# Tuning an antibody Fv against an ABM domain protein

The target is an ABM domain-containing protein from Actinomycetota: MYARVSTIQGPTDRMDEGIDTMRENILPAVKQIDGFKGVLNLIDRQTGKGLVVTLWETEEALKTSEEQANQLRRQAAESIGATSEPTVERYEVAMYEVEAPITV

The starting binder is an antibody Fv: VH: DVKLQESGGGSVKLGGSLKLSCVVSGFSFDYTQMSWVRQTPEKRLELVAVINEIVNKIYYPDNVKGRFTISRDNAENTLYLQMSSLKSEDTALYYCARGKPGLTRLVYWGQGTSVTVSS VL: DIQLTQSPASLAVSLGQRATISCRASQSLYKDGKDLLHWYQHKPGQPPKLLIKYASRLESGVPARFSGSGSGTDFTLNIHPVEEEDTATYYCQHYDFLYATFGGGTKLEIK

In silico complex, binder last:
Amino acid sequence: MYARVSTIQGPTDRMDEGIDTMRENILPAVKQIDGFKGVLNLIDRQTGKGLVVTLWETEEALKTSEEQANQLRRQAAESIGATSEPTVERYEVAMYEVEAPITV
Amino acid sequence: DVKLQESGGGSVKLGGSLKLSCVVSGFSFDYTQMSWVRQTPEKRLELVAVINEIVNKIYYPDNVKGRFTISRDNAENTLYLQMSSLKSEDTALYYCARGKPGLTRLVYWGQGTSVTVSS
Amino acid sequence: DIQLTQSPASLAVSLGQRATISCRASQSLYKDGKDLLHWYQHKPGQPPKLLIKYASRLESGVPARFSGSGSGTDFTLNIHPVEEEDTATYYCQHYDFLYATFGGGTKLEIK
């Protein structure tokens, strides 16, 4: 399993627009892409920093999803008025463990 | 400022064809999800087509599927709706619409273009 | 398929009073932490205007006399106090990525 980690820095007063973008567009869009296994969106409301971690079944799925991910990231950055270029990192997932899902 | 302008409406006979256009300005048009929504004479609003190029998906409800084709020209910032095999129930005011950047819920709408299907 | 039933079909309200419009869904609209239910105002000769998003959140630039409530299958739009400019048809909408369904509309008139 492989991960793409996107870091987006934006104004603290537009974090809710970023969450709306995740709900309305990014999450339903990435679910359509073959090999998608999950997403985790982390935010720091004090700094305006956000991380989006997407999980992929194979390294090939991570690679073939790259262009769609780039378009979604551009839209997310635009929606919140990102203050710097988003960064993107790619990892092999060494361990994956979650308890039963909770409502957030 | 986002602006949408529909055109191409008019009167057409049953079974006829018509192509609607929507010119969009004031934002990046590429890969933006775009929709056609119509208002019937009974004042009902109905989604008729959606295109999302990021995931290469197009959606039509059953009552227009196979008769309507949504398409776009990103170089001309123009959305199209090709309508064929028109029925009396297709008589409506046709809007193009979209969300704010990165959002899908409809915030920006055009003024609409009227389509009348008559026998 | 999700169906939205609005009531009443039409409503006449005195200036300054409260208008209450209901929207009922055939199944829960709650998904991924939010109710995917929105409210639109449609005035003659103008395009539809988004008023309320996610059942209760006011869209930027919309007067605070508009409010939304409810969750799951039952939702309400409130207008208080009603002003002359509020004469319009109001629609609830369910929107889930590529899929949208509108309620049948409620015509509000000021008497």
């Amino acid at each position: 399993m492989y991960a793409r980690v996107s870091t987006i820095q934006g104004p603290t007063d537009r974090m809710d627009e970023g969450i709306d973008t995740m709900r309305e567009n990014i999450l339903p869009a990435v679910k359509q892409i073959d090999g998608f296994k999950g997403v985790l969106n982390l935010i720091d409301r004090q700094t305006g920093k956000g991380l989006v971690v997407t999980l992929w079944e194979t390294e090939e799925a991570l690679k073939t999803s790259e262009e769609q991910a780039n378009q979604l990231r551009r839209q997310a950055a635009e929606s919140i008025g990102a203050t710097s270029e988003p960064t993107v990192e790619r990892y092999e997932v060494a361990m994956y463990e979650v308890e039963a899902p909770i409502t957030v | 400022d986002v602006k949408l302008q529909e055109s191409g409406g008019g009167s057409v006979k049953l079974g006829g064809s018509l192509k609607l256009s929507c010119v969009v300005s004031g934002f990046s048009f590429d890969y933006t999800q775009m929709s056609w929504v119509r208002q019937t004479p009974e004042k009902r609003l109905e989604l008729v087509a959606v295109i999302n190029e990021i995931v290469n998906k197009i959606y039509y409800p059953d009552n227009v599927k196979g008769r309507f084709t949504i398409s776009r020209d990103n170089a001309e910032n123009t959305l199209y709706l090709q309508m064929s095999s028109l029925k009396s129930e297709d008589t409506a005011l046709y809007y193009c619409a979209r969300g704010k950047p990165g959002l899908t819920r409809l915030v920006y709408w055009g003024q609409g273009t009227s389509v009348t299907v008559s026998s | 398929d999700i169906q939205l039933t609005q009531s009443p079909a039409s409503l006449a309200v005195s200036l300054g009073q409260r208008a209450t419009i209901s929207c009922r869904a055939s199944q829960s609209l709650y998904k991924d932490g939010k109710d995917l239910l929105h409210w639109y105002q449609h005035k003659p000769g103008q395009p539809p205007k988004l008023l309320i998003k996610y059942a209760s959140r006011l869209e930027s630039g919309v007067p605070a006399r508009f409010s939304g409530s409810g969750s799951g299958t039952d939702f309400t739009l409130n207008i208080h106090p009603v002003e002359e400019e509020d004469t319009a048809t109001y629609y609830c909408q369910h929107y889930d990525f590529l899929y949208a369904t509108f309620g049948g509309g409620t015509k509000l008139e000021i008497k």

Numbering is sequential along each chain; binder residues are labelled heavy or light. The structures and outcomes below are computed predictions, plausible but unmeasured.

The site is mostly helical. Heavy CDR3 and light CDR2 meet the target's charged D20, R23 and E24 patch. Light CDR3 covers target P28 and A29, while heavy CDR2 reaches target Q68, Q71 and L72.

## 1. Heavy I58K

Heavy I58, in CDR2, makes no lasting target contact. Under this swap, the interface is predicted to become stronger, and the mutant becomes the current lead. Lysine also stays clear of the target, so contacts do not explain the gain.

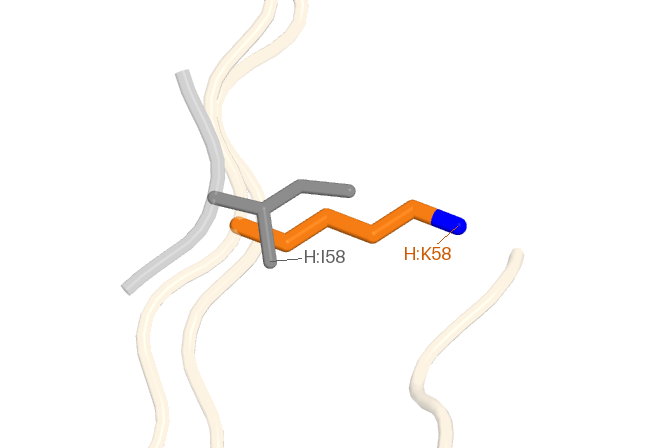
Heavy I58K, old side chain gray and new orange; target residues, blue in other close-ups, are too distant to draw. Throughout, dashed lines are the polar contacts of just the one model drawn; only those that persist from model to model count as bonds in the text.

## 2. Light D32Y

Light D32, in CDR1, grazes target R23, L27 and K31. Assuming the binder acquires tyrosine here, the complex is expected to be about as stable as before. Tyrosine rests against target R23 and L27 and makes a backbone hydrogen bond to the former, without evident benefit. The lead stands.

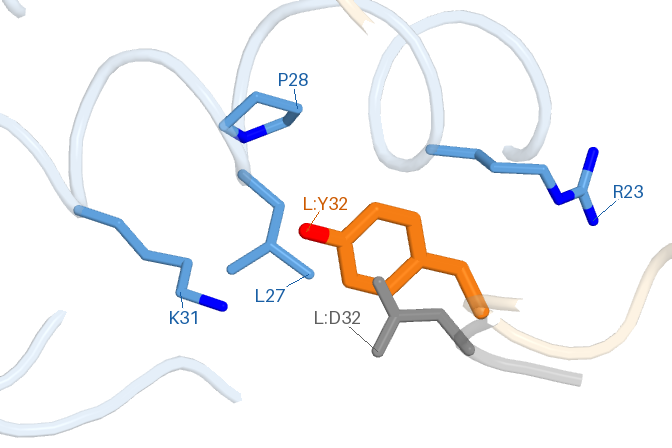
Light D32Y beside target R23, L27, P28 and K31.

## 3. Heavy N52I

Heavy N52, in CDR2, brushes target N25. With isoleucine in place, the binder is predicted to bind far worse. No reliable pose emerges; perhaps the loop needs a small polar residue here.

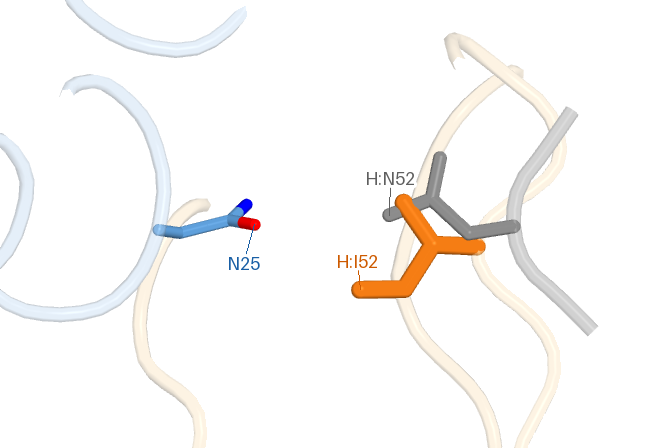
Heavy N52I beside target N25.

## 4. Heavy K100T

Heavy K100, in CDR3, just reaches target E17. Modelled with the target, the threonine mutant is seemingly a much weaker binder. Its placement is uncertain; lost attraction to the acidic surface is one possible cause.

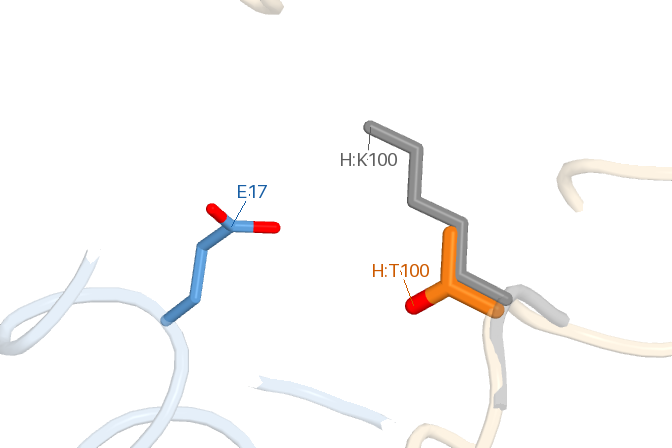
Heavy K100T beside target E17.

## 5. Heavy V55T

Heavy V55, in CDR2, sits against target A29. It changes to threonine, and what follows for predicted binding is severe impairment. The mutant cannot be placed confidently. Since the two side chains are similarly shaped, the hydroxyl probably disrupts a nonpolar contact.

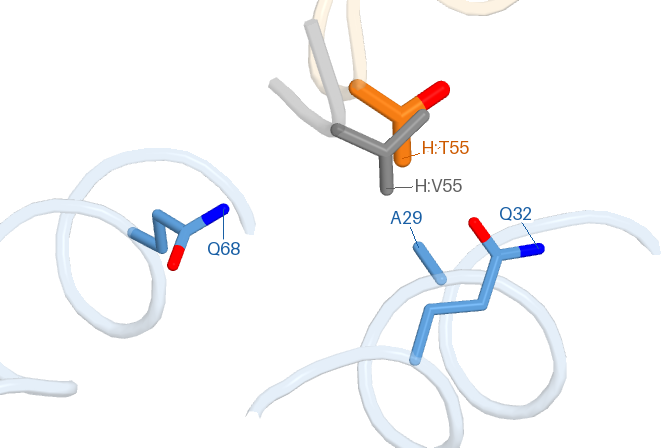
Heavy V55T beside target A29, Q32 and Q68.

## 6. Heavy N52D and L103I, light K34R and R57G

Heavy N52 brushes target N25, and heavy L103 covers target D20, T21 and E24. Light K34 leans on target R23, while light R57 forms a salt bridge with target D20. Given these swaps, predicted binding drops sharply. No dependable pose results, and no single swap can be blamed.

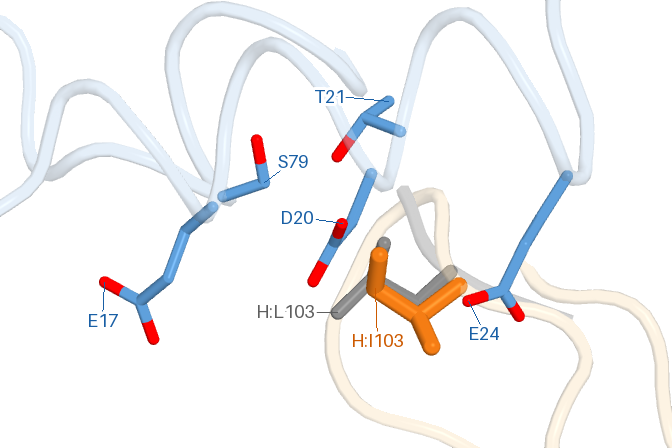
Heavy L103I beside target E17, D20, T21, E24 and S79.

## 7. Heavy N52D, K57L and L103G, light Y95N

Heavy N52 and K57 graze target N25 and Q32, respectively. Heavy L103 covers target D20, T21 and E24; light Y95, in CDR3, has no regular partner. Under these swaps, the modelled interface becomes weaker, so the lead stands.

Heavy L57 settles against target Q32, but heavy G103 only skims target N25. Heavy P101 and T104 lose backbone hydrogen bonds to target S79 and E24, respectively. Heavy CDR3 may have shifted, though the responsible swap is unknown.

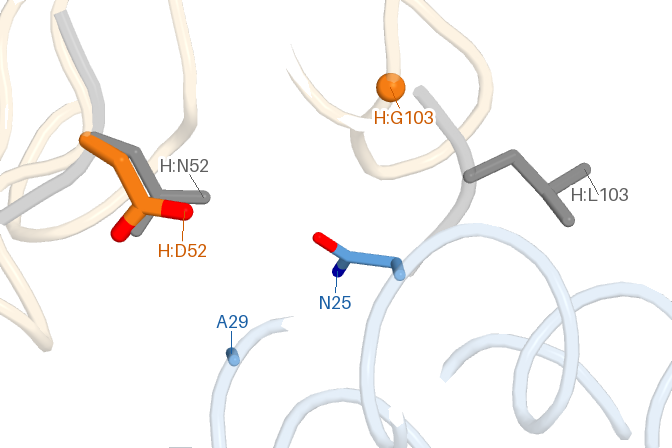
Heavy L103G and N52D with target N25 and A29, the old binder overlaid on the new pose.

## 8. Light K34A

Light K34, in CDR1, leans on target R23. Assuming the binder acquires alanine, the complex is expected to be more stable, making this the current lead. Alanine keeps the contact, and light L36 joins it. Removing a long, positive side chain probably eases crowding and repulsion beside the arginine.

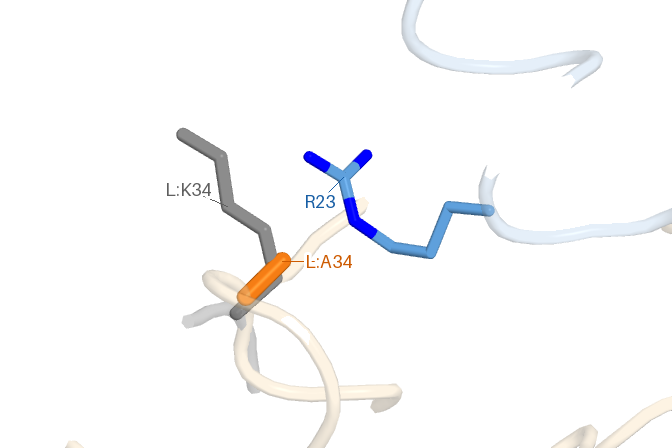
Light K34A beside target R23.

## 9. Light D32Y

Light D32 now touches target L27 and makes a backbone hydrogen bond to target R23. With tyrosine in place, predicted binding is about the same, so the swap is set aside. Added packing against target R23 and K31 may be offset by the loss of heavy G102's backbone hydrogen bond to target T21.

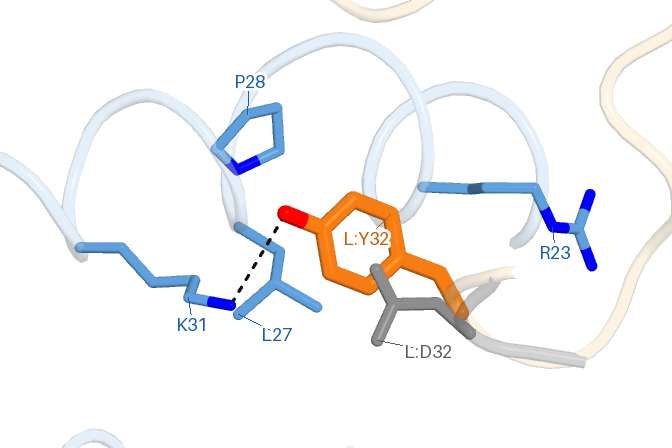
Light D32Y with target R23, L27, P28 and K31.

## 10. Light F97L

Light F97, in CDR3, covers target P28 and A29. Modelled in the complex, the leucine mutant appears a weaker binder. Leucine retains only target P28, suggesting that the broad ring spans this nonpolar patch better.

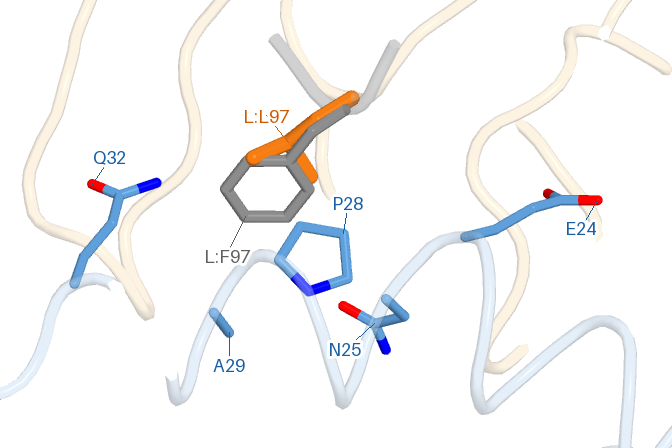
Light F97L beside target E24, N25, P28, A29 and Q32.

## 11. Heavy S28T and L103G, light D32Y and Y95Q

Heavy S28, in CDR1, and light Y95 lack lasting contacts. Heavy L103 covers target D20, T21 and E24, while light D32 meets target R23 and L27. What follows these swaps is a predicted enhancement of binding, and all four enter the current lead.

Light Y32 lies across target R23, L27, P28 and K31, hydrogen bonding to the last. Heavy G103 only grazes target E24, heavy G102 moves its backbone hydrogen bond from target T21 to N25, and light K53 gains a salt bridge with target D20. Glycine may let the loop resettle, but the credit belongs to the combination.

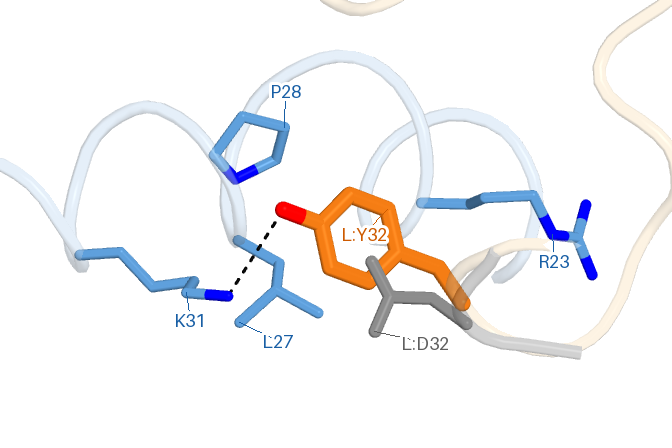
Light D32Y near target R23, L27, P28 and K31.

## 12. Light R57G

Light R57, in CDR2, pairs with target D20 but lies near the positive target R23. Given glycine, computed binding stays roughly level, and the lead keeps arginine. The attraction and repulsion disappear together, and plausibly cancel.

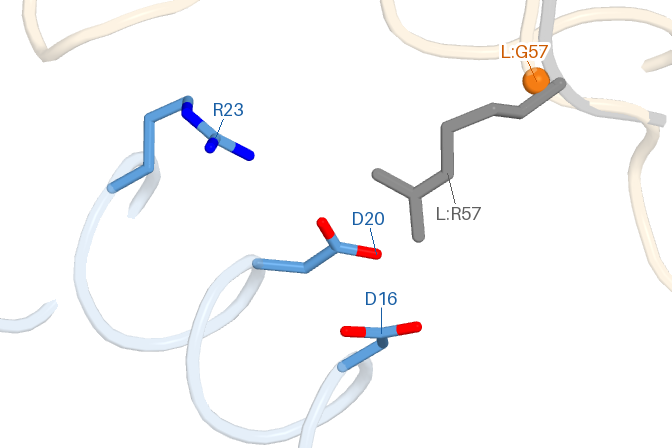
Light R57G beside target D16, D20 and R23.

## 13. Heavy G103A, light Y32D, A34Y and R57E

Heavy G103 grazes target E24, and light Y32 spans target R23, L27, P28 and K31. Light A34 touches target R23; light R57 pairs with target D20. Under these swaps, the interface is predicted to weaken.

Light D32 trades the ring's packing for a salt bridge with target K31. Light Y34 hydrogen bonds to target R23, which loses contact with light L36, and light E57 puts negative charge beside target D20. Lost packing and repulsion may both contribute.

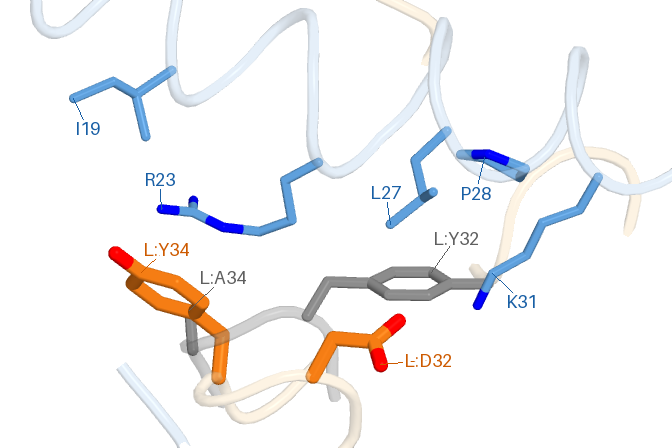
Light Y32D and A34Y beside target I19, R23, L27, P28 and K31.

## 14. Heavy T28V, light Y30I, K31L and Y32L

Heavy T28 skims target E78, and light K31 skims target R23. Light Y30 touches target loop residue T103; light Y32 spans target R23, L27, P28 and K31. Assuming these swaps, the complex is expected to be less stable. Light I30 loses its contact, and light L32 misses target P28 and K31. The aliphatic replacements may lack tyrosine's reach, though neither is tested alone.

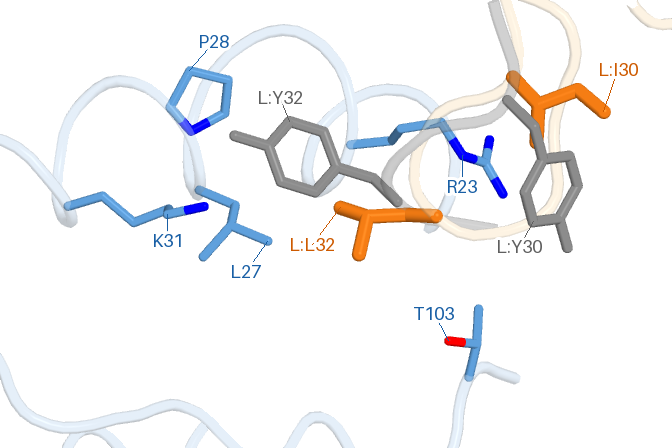
Light Y32L and Y30I beside target R23, L27, P28, K31 and T103.

## 15. Heavy T104H

Heavy T104, in CDR3, hydrogen bonds with target E24 through both backbone and side chain, and touches target N25. With histidine in place, the binder is predicted to bind far worse. Histidine scarcely reaches target E24; its ring probably cannot fit where threonine's compact hydroxyl does.

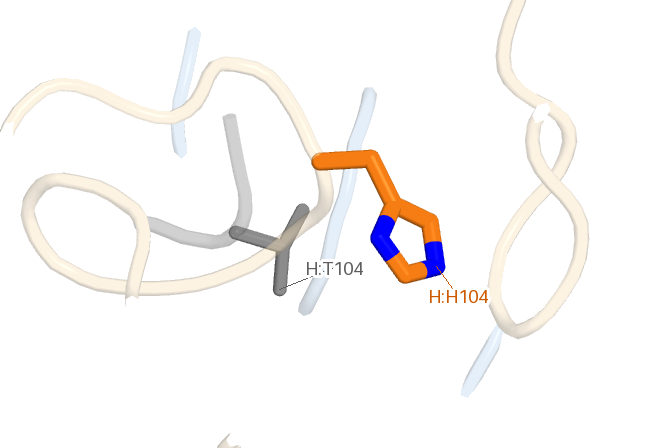
Heavy T104H, the old binder overlaid on the new pose, with no target residue near enough to draw.

## 16. Heavy I54F

Heavy I54, in CDR2, nestles among target Q68, Q71 and L72. The modelled phenylalanine mutant is seemingly a weaker binder. Packing moves from target Q68 to Q75. Although polar contacts form elsewhere, heavy T104 and light Y54 lose hydrogen bonds to target E24, suggesting that the bulkier ring displaces the binder.

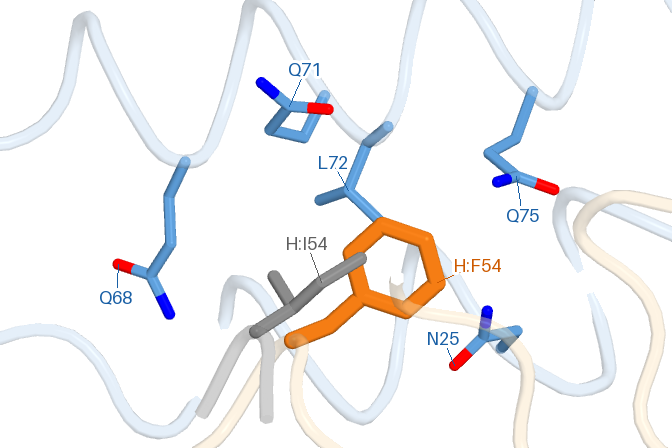
Heavy I54F beside target N25, Q68, Q71, L72 and Q75.

## 17. Light G33E

Light G33, in CDR1, brushes target R23. Given glutamate, predicted binding stays about level, and the lead stands. Glutamate only skims target R23 and V104, forming no salt bridge, while light Y32 loses its packing against target K31.

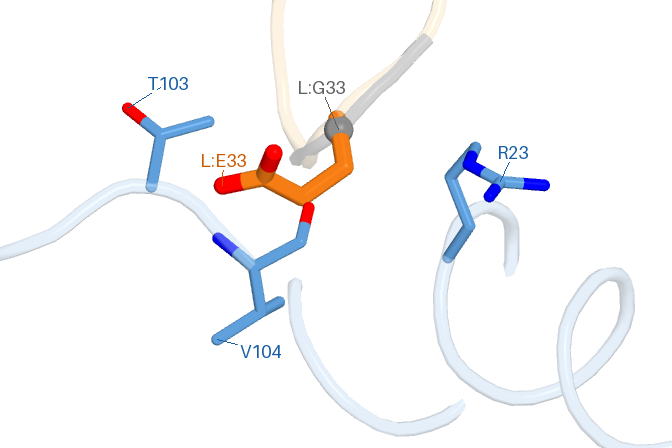
Light G33E beside target R23, T103 and V104.

## The final design

The best design is mutant 11, predicted to bind far better than the start. It carries heavy S28T, I58K and L103G with light D32Y, K34A and Y95Q.

Final sequence: VH: DVKLQESGGGSVKLGGSLKLSCVVSGFTFDYTQMSWVRQTPEKRLELVAVINEIVNKKYYPDNVKGRFTISRDNAENTLYLQMSSLKSEDTALYYCARGKPGGTRLVYWGQGTSVTVSS VL: DIQLTQSPASLAVSLGQRATISCRASQSLYKYGADLLHWYQHKPGQPPKLLIKYASRLESGVPARFSGSGSGTDFTLNIHPVEEEDTATYYCQHQDFLYATFGGGTKLEIK

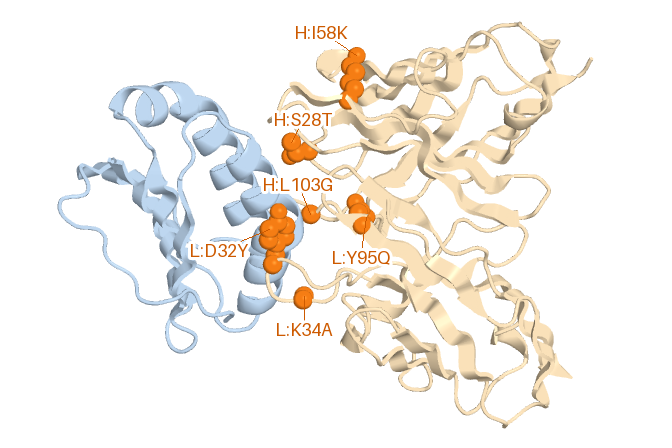
The final complex, target pale blue and binder pale orange, with side chains changed from the start as orange spheres.

## What this target wants

The predictions favor a polar network around target E24: compact, hydroxyl-bearing heavy T104, positive heavy R105 and hydrogen-bonding light Y54. Nearby, they prefer modest aliphatic residues at heavy 54 and 55, an aromatic ring at light 97 over target P28 and A29, and a small, neutral light 34 beside target R23.

Tyrosines at light 30 and 32 extend the packing, although light D32Y alone brings no predicted gain. Heavy N52, K58 and K100 are favored despite little direct contact.

The predictions discourage bulk at heavy 54 or 104, polarity at heavy 55 and, less certainly, negative charge beside target D20.